A phenylalanine in a loop, alongside a second loop rich in proline and glutamate, marked the binding site on the target, an outer membrane lipoprotein carrier protein from Paucidesulfovibrio. The binder was a helical minibinder of 81 residues. All structures and binding outcomes described here were computed, and none was measured.

Target sequence: MRFIQWLTIFFLIFMLQLPAGAEDTTEVADKIQQRYETIQSFEADFTQRLTRAAIGTTTETKGRIWFQRPALVRWETREPEEAMETIVVTEDAVWDYLHELNTVNQMPVEQLLNSRTLMRFLTGSANLVEDFRVEGVWDGQEKLAEHWADSGLMLFRLVPHEPEPGMLFAYIGVEPETFILRRIMTVDFQGNGNEIHLENLTVDVDLDANLFTFTPPEGAVVNESMQ

Starting binder: SLENQIEFLKNAIEFFERLFAYSPKITEDDKEEFEEKVEKVLDLIAYVAEKGEMTEEDSEEFEELFDSIRDLLWELWEKSK

Predicted structure:
């Protein structure tokens, strides 16, 4: 009696401990990763929301992004059509131009990846399969569910295997049929959020190579950050 | 708001728990030190919740406690590598 009951109880406990949708979540992560590896270029409008949890404020900025594989980026914050900040990632360096201050900050590409974690996701430099545990989003994530409820996107939570202070976790919103990443939000250990929405996204477009060059404007102050 | 302070603490606790689980270099003494700081924040949350208001002095005390927690978590992350 006890031996057979223990086998039955153990089997039921084991079945209850299997995470629902674990295979589906892994399969979707592979599809998202594969989709990004095939994209040669894209351009989109973006909305960025920065939340400072300690003071409870959210600021919103808008602009446009251009990407060309393997890692060329132009990110331009606008208000609404005047450029406020232009970031250009070239093969050799990152150029960060603050228009109002006429100031250029130049840094190594590696420094961008460490300080702007979202660029890793937007460019496909992060490996979703190797670097993260991918989870479905369920009812216990009420703030996100409300915020993205009408998006029509598939929602996932990304947890880095290796703990990092700049990203405790992230949320992504993915188009159901194309597996294109449309939304990402990173949350650091302090609860600060960095949320990007991509709209009017076009993939595999012919982009002008001049988008990925930068020359400091006349009279600009140029600050260099060397490795 | 008190809700923002609670959320801040939850994220800090989750990050510590991940560091402690991931790295054997994070010790039980480190855990005790972190838990003492968390206890001070929980006491302040309880105090503010009972009196039903959050004053500017309360906000400043939260900021000091969270600065202390932040500094410890950065130190532990460097140690965990």
């Amino acid at each position: 009696m006890r031996f057979i009951q223990w086998l039955t109880i153990f089997f039921l406990i084991f079945m209850l401990q299997l995470p629902a949708g674990a295979e589906d979540t892994t399969e979707v992560a592979d599809k998202i990763q594969q989709r990004y590896e095939t994209i040669q270029s894209f351009e989109a409008d973006f909305t960025q929301r920065l939340t400072r949890a300690a003071i409870g404020t959210t600021t919103e900025t808008k602009g446009r992004i251009w990407f060309q594989r393997p890692a060329l980026v132009r990110w331009e914050t606008r208000e609404p059509e005047e450029a406020m900040e232009t970031i250009v990632v070239t093969e050799d360096a990152v150029w960060d131009y603050l228009h109002e201050l006429n100031t250029v900050n130049q840094m190594p590409v590696e420094q961008l990846l460490n300080s702007r974690t979202l660029m890793r996701f937007l460019t496909g430099s992060a490996n979703l399969v190797e670097d993260f545990r991918v989870e479905g989003v369920w009812d216990g994530q009420e703030k996100l569910a409300e915020h993205w409820a009408d998006s029509g996107l598939m929602l996932f939570r990304l947890v880095p295997h290796e703990p990092e202070p700049g990203m405790l976790f992230a949320y992504i919103g993915v188009e159901p049929e194309t597996f294109i990443l449309r939304r990402i939000m990173t949350v650091d250990f302090q609860g600060n959020g960095n949320e990007i929405h991509l709209e009017n996204l076009t993939v595999d477009v012919d982009l002008d190579a001049n988008l990925f060059t930068f020359t400091p404007p006349e009279g600009a102050v140029v600050n260099e950050s060397m490795q | 708001s008190l809700e923002n302070q609670i959320e801040f603490l939850k994220n800090a606790i989750e990050f510590f728990e991940r560091l402690f689980a991931y790295s054997p270099k994070i010790t039980e003494d480190d855990k005790e030190e972190f838990e003492e700081k968390v206890e001070k924040v929980l006491d302040l949350i309880a105090y503010v919740a009972e009196k039903g208001e959050m004053t500017e002095e309360d906000s400043e005390e939260f900021e000091e406690l969270f600065d202390s927690i932040r500094d410890l978590l950065w130190e532990l992350w460097e140690k965990s590598k």

The binder met the target with helices 1 and 3. Its Phe15 lay against the target's Pro163, Glu164, Pro165, Leu168 and Phe189, and its Glu14 formed a salt bridge with the target's Arg157. Each candidate was made from, and compared with, the best design so far, called the parent. Swaps always refer to the binder.

## Candidate 1: position 19

Once L19I was introduced, the binder was predicted to be far weaker. Leu19, on helix 1, had rested against the target's Pro163, and the variant could not be placed reliably. Isoleucine branches nearer the backbone, which may have spoiled the fit against the proline ring.

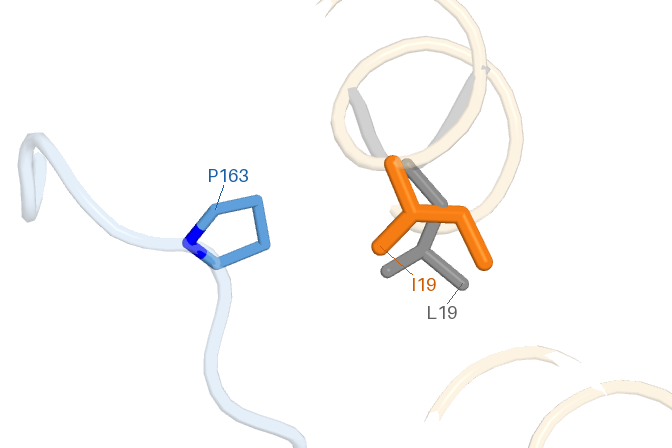
L19I overlaid on the parent's pose by target Pro163, with the old side chain gray, the new one orange and the target blue. Each close-up shows one of several predicted models, with close polar atoms joined by dashes; the discussion ignores those that don't recur across predictions.

## Candidate 2: positions 5, 18 and 22

For the variant with Q5A, R18Q and Y22W, the modelled interface bound far better. Arg18 had sat near the target's Arg157, so neutral Gln18 plausibly relieved repulsion. It gave up contact with target Val159 but still touched Pro163 and hydrogen-bonded to the Leu168 backbone. The larger Trp22 added target His161 to its contacts with Glu162 and Pro163. Position 5 had no steady contact before or after.

The binder shifted, losing the salt bridge from its Glu7 to Lys143 and the packing of its Phe8 against Gln190. No swap could be credited alone, and all three passed into the new parent.

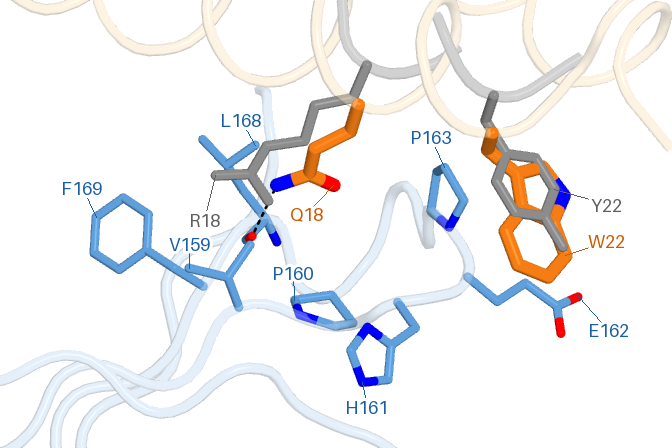
R18Q and Y22W beside target Val159, His161, Glu162, Pro163 and Leu168.

## Candidate 3: position 15

Against the target, F15W made for a much worse binder in the prediction. No dependable pose emerged. Phe15 had bridged the target's proline loop, Leu168 and Phe189, and the bulkier indole probably did not fit that space.

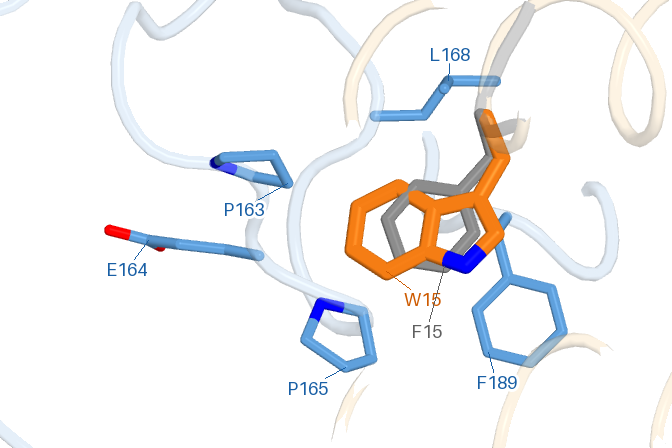
F15W overlaid on the parent's pose among target Pro163, Pro165, Leu168 and Phe189.

## Candidate 4: positions 15, 18 and 70

The computed outcome for F15L, Q18Y and R70E, relative to the parent, was a large loss. The swaps removed the central ring, replaced the glutamine bonded to the target's backbone, and reversed a helix 3 charge beside target Phe189 and Gln190. Without a reliable pose, their effects could not be separated.

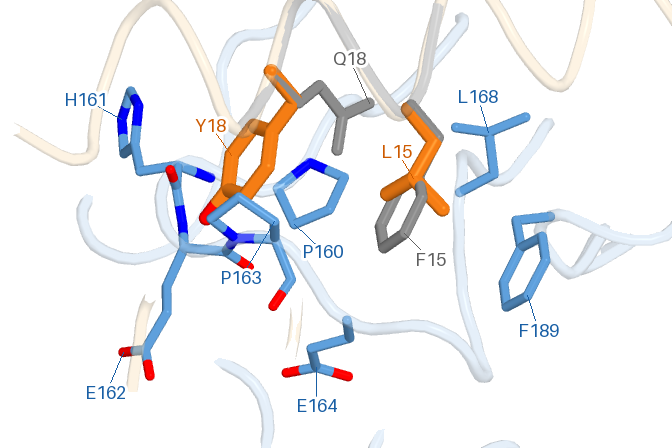
F15L and Q18Y overlaid on the parent's pose near target Pro163, Leu168 and Phe189.

## Candidate 5: positions 15, 18 and 19

For the variant with F15Y, Q18K and L19V, predicted affinity fell sharply. All three original residues had touched the target's Pro163, and the variant found no clear placement. Lys18 may have restored repulsion with target Arg157, while Tyr15 brought a hydroxyl to a largely nonpolar patch and Val19 had less reach.

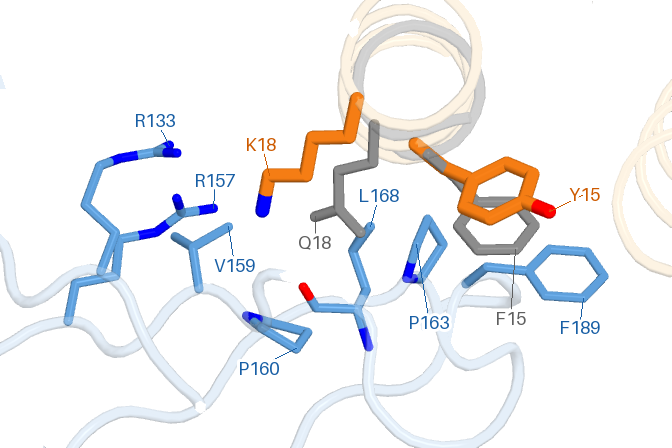
F15Y and Q18K overlaid on the parent's pose near target Arg157, Pro163, Leu168 and Phe189.

## Candidate 6: positions 14, 18, 19 and 70

Once E14I, Q18S, L19S and R70P were introduced, modelled binding became much weaker. The pose was uncertain. Ile14 could not form the salt bridge to target Arg157, both serines shortened side chains that had reached Pro163, and proline risked distorting helix 3.

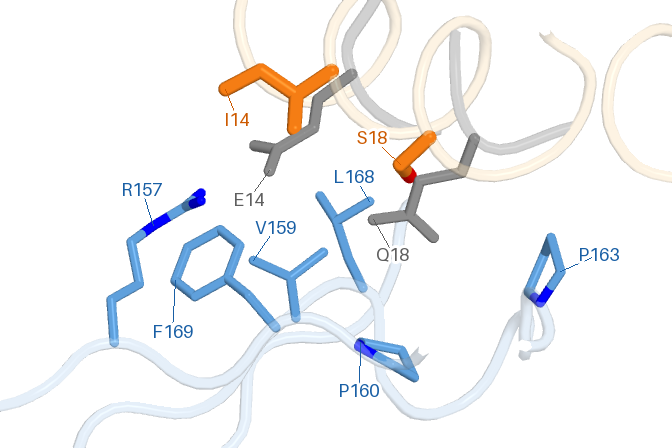
E14I and Q18S overlaid on the parent's pose near target Arg157, Pro163 and Leu168.

## Candidate 7: position 19

For the L19S variant, the interface was predicted to bind far worse. It had no trustworthy pose. Small, polar serine presumably could not cover the target's Pro163 as leucine had. Together with L19I, this suggested that both greasiness and shape mattered here.

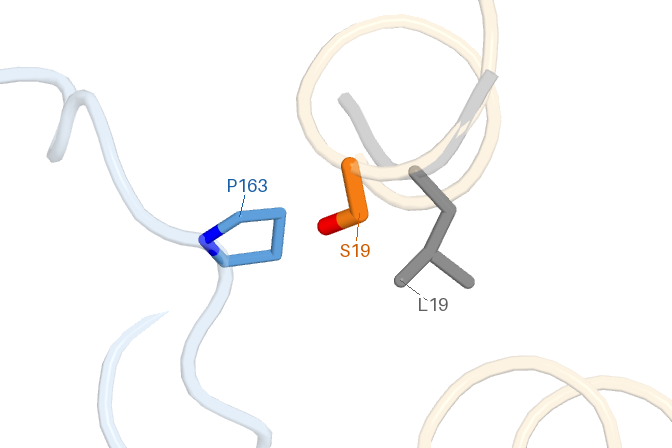
L19S overlaid on the parent's pose beside target Pro163.

## Candidate 8: positions 14, 18 and 74

Against the target, E14Q, Q18W and W74V made for a far poorer predicted binder. Its placement was unresolved. Gln14 lacked the charge that had paired with target Arg157, Trp18 added bulk near Pro163, and Val74 replaced a broad ring that had lain against Pro165 and Phe189. Any of these could have contributed.

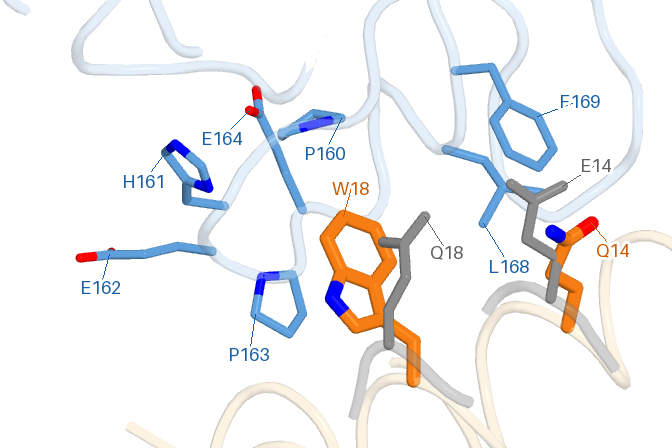
Q18W and E14Q with target Pro163, Leu168 and Phe169.

## Candidate 9: positions 15, 19 and 70

The modelled outcome for F15M, L19A and R70H was a heavy loss against the parent. No convincing complex formed. Flexible methionine and short alanine probably offered the target's Pro163 less support than Phe15 and Leu19 had. The effect of histidine beside target Phe189 remained unknown.

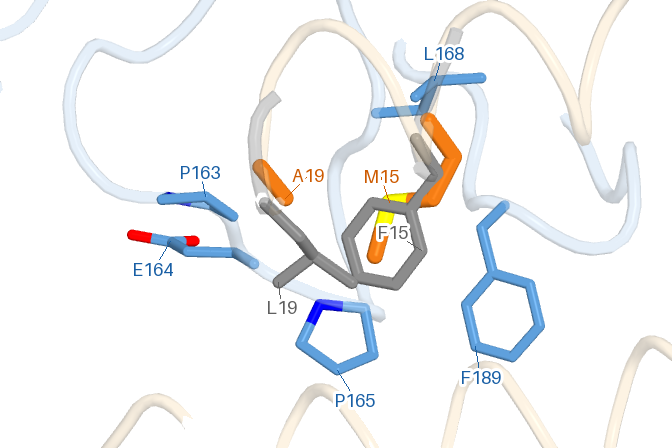
F15M and L19A overlaid on the parent's pose near target Pro163, Pro165 and Phe189.

## Candidate 10: position 15

For the F15L variant, computed affinity dropped steeply. This swap from candidate 4 was enough by itself to leave the pose undefined. Leucine kept the position hydrophobic, so the target's prolines and Phe189 seemed to need the flat ring of phenylalanine specifically.

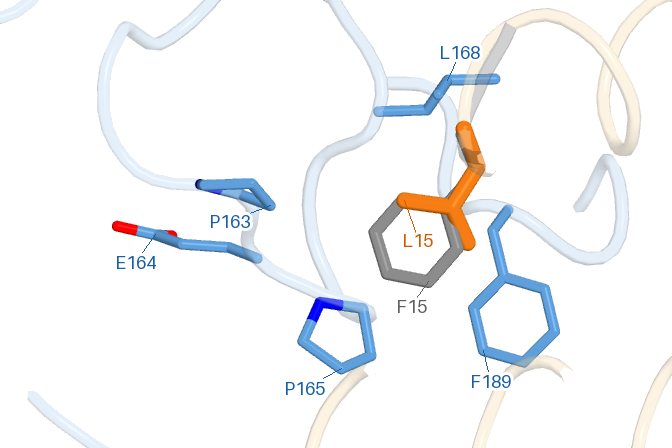
F15L overlaid on the parent's pose among target Pro163, Pro165, Leu168 and Phe189.

## Candidate 11: positions 11, 70, 73 and 77

With N11F, R70F, L73I and W77F introduced, the binder was expected to be far weaker. It could not be docked with certainty. Asn11 had touched target Leu168, and Arg70 and Leu73 had touched Phe189. Phe77 lacked the donor with which Trp77 had bonded to the Pro163 backbone. More nonpolar side chains evidently did not guarantee a fit.

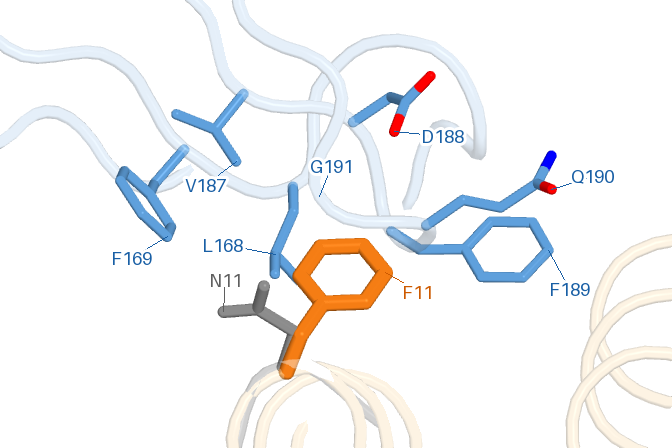
N11F overlaid on the parent's pose near target Leu168, Phe189 and Gly191.

## Candidate 12: positions 18, 19, 70 and 73

For the variant with Q18F, L19V, R70S and L73R, the computed interface bound much worse. No reliable pose was available to show why. Phe18 had no side-chain donor for the target's Leu168 backbone, Val19 altered the surface facing Pro163, and Ser70 and Arg73 remade the surface facing Phe189.

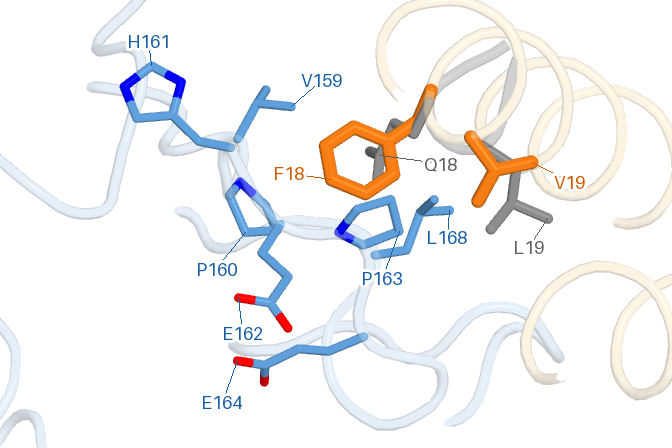
Q18F and L19V overlaid on the parent's pose near target Pro163 and Leu168.

## Candidate 13: positions 15, 18 and 73

Against the target, F15Y, Q18N and L73K gave a far worse modelled binder. Its position was again uncertain. Shorter Asn18 may have failed to reach the target's Leu168 backbone, while Tyr15 and Lys73 brought polar groups to positions that had contacted Phe189.

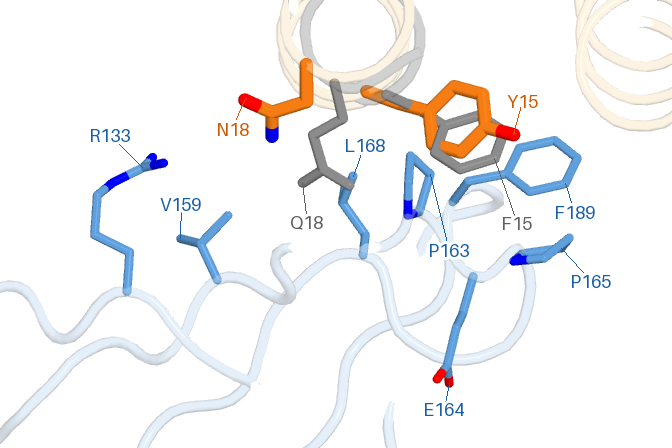
F15Y and Q18N overlaid on the parent's pose near target Pro163, Leu168 and Phe189.

## Candidate 14: positions 14, 15, 18 and 73

The predicted outcome for E14F, F15S, Q18H and L73I was a large loss. The variant had no credible pose. Giving up both the charge facing target Arg157 and the central ring was a likely cause, though the swaps facing Leu168 and Phe189 could also have mattered.

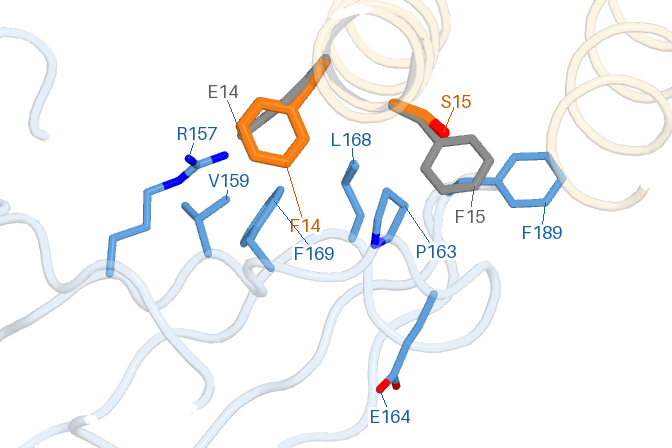
F15S and E14F overlaid on the parent's pose near target Arg157, Pro163 and Phe189.

## Candidate 15: position 14

For the E14G variant, predicted affinity fell far below the parent's. No firm pose remained. Glycine could neither pair with the target's Arg157 nor cover Leu168, and it also tends to loosen helices. The salt bridge looked important, since every candidate that replaced Glu14 had fared badly.

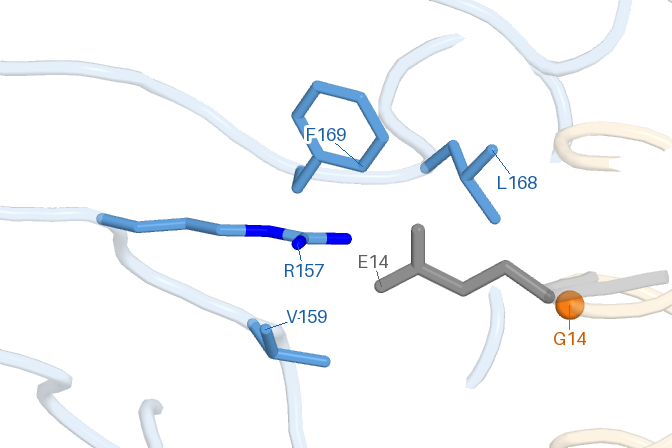
E14G with target Arg157, Val159 and Leu168.

## Candidate 16: position 70

Once R70S was introduced, the binder was predicted to be tighter. Arg70 had leaned against the target's Phe189 and Gln190. In a shifted pose, Ser70 kept the Phe189 contact and hydrogen-bonded to Gln190, suggesting that a short polar group suited this spot. The loss in candidate 12 therefore probably came from the accompanying swaps. R70S joined the parent.

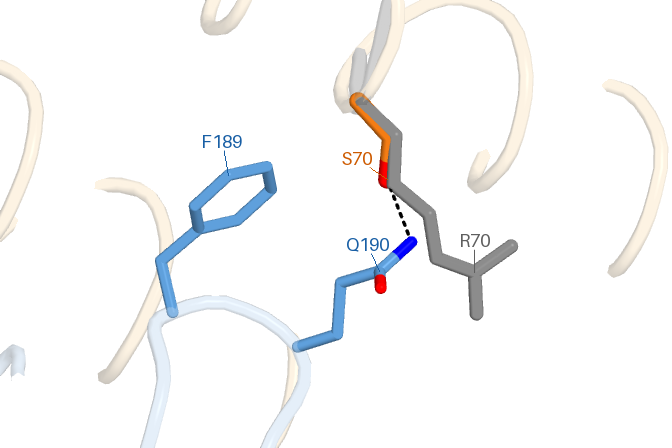
R70S beside target Phe189 and Gln190, with the old binder overlaid on the new pose.

## Candidate 17: positions 7, 8, 12 and 77

For the variant with E7Y, F8R, A12N and W77Y, the modelled interface bound better. In the parent, Glu7, Phe8 and Ala12 had only grazed the target's Lys143, Gln190 and Phe189, respectively. Tyr7 now hydrogen-bonded to target Glu142 and lay against it, Lys143, Leu144 and Gly191. Arg8 met Ala53 and Ala54, and Asn12 bonded to the Phe189 backbone through both side chain and main chain. Tyr77 still touched Pro165 but lost the bond to Pro163.

As the pose shifted, the binder's Asn4 gained a hydrogen bond to the Ala53 backbone and its Asn11 reached Gly191, while its Trp22 left His161. The wider footprint of helix 1 plausibly explained the gain, though no swap was isolated. All four were kept.

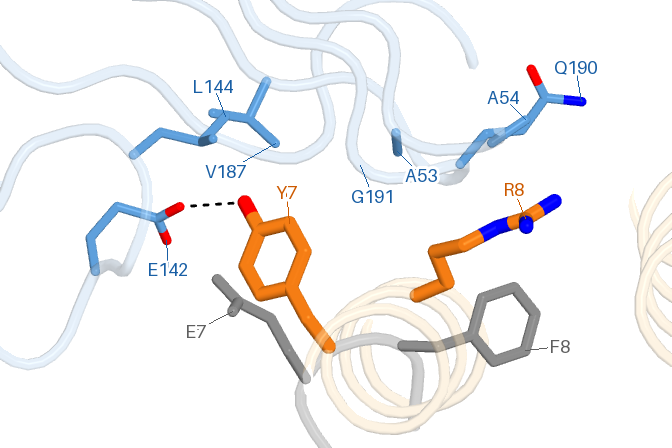
E7Y and F8R near target Ala53, Ala54, Glu142, Leu144 and Gly191.

## What the predictions favored

Candidate 17 was the best design overall, with a confidently modelled interface and far better predicted binding than the start. It carried Q5A, E7Y, F8R, A12N, R18Q, Y22W, R70S and W77Y.

Final binder: SLENAIYRLKNNIEFFEQLFAWSPKITEDDKEEFEEKVEKVLDLIAYVAEKGEMTEEDSEEFEELFDSISDLLWELYEKSK

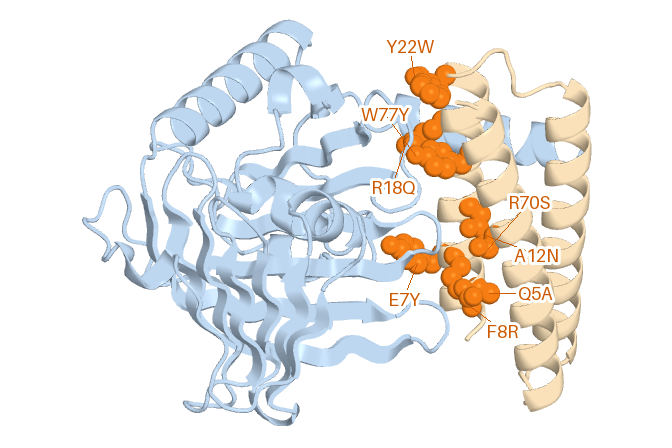
The final complex, with the target pale blue, the binder pale orange and side chains that differ from the start as orange spheres.

The predictions favored a closely fitted nonpolar core, with binder Phe15 between the target's proline loop and Phe189, Leu19 against Pro163, and Glu14 paired with Arg157 alongside. Leu73 and Trp74 also covered Phe189, although neither was tested alone. At binder position 70, a small hydrogen-bonding side chain suited target Gln190.

With support only from combined swaps, the predictions also favored neutral glutamine at binder position 18, aromatic rings at 7, 22 and 77, arginine at 8 and asparagine at 12. They argued against resizing Phe15, replacing Leu19 with a β-branched or small polar residue, removing the acid at 14 and, more tentatively, placing a positive charge near the target's Arg157.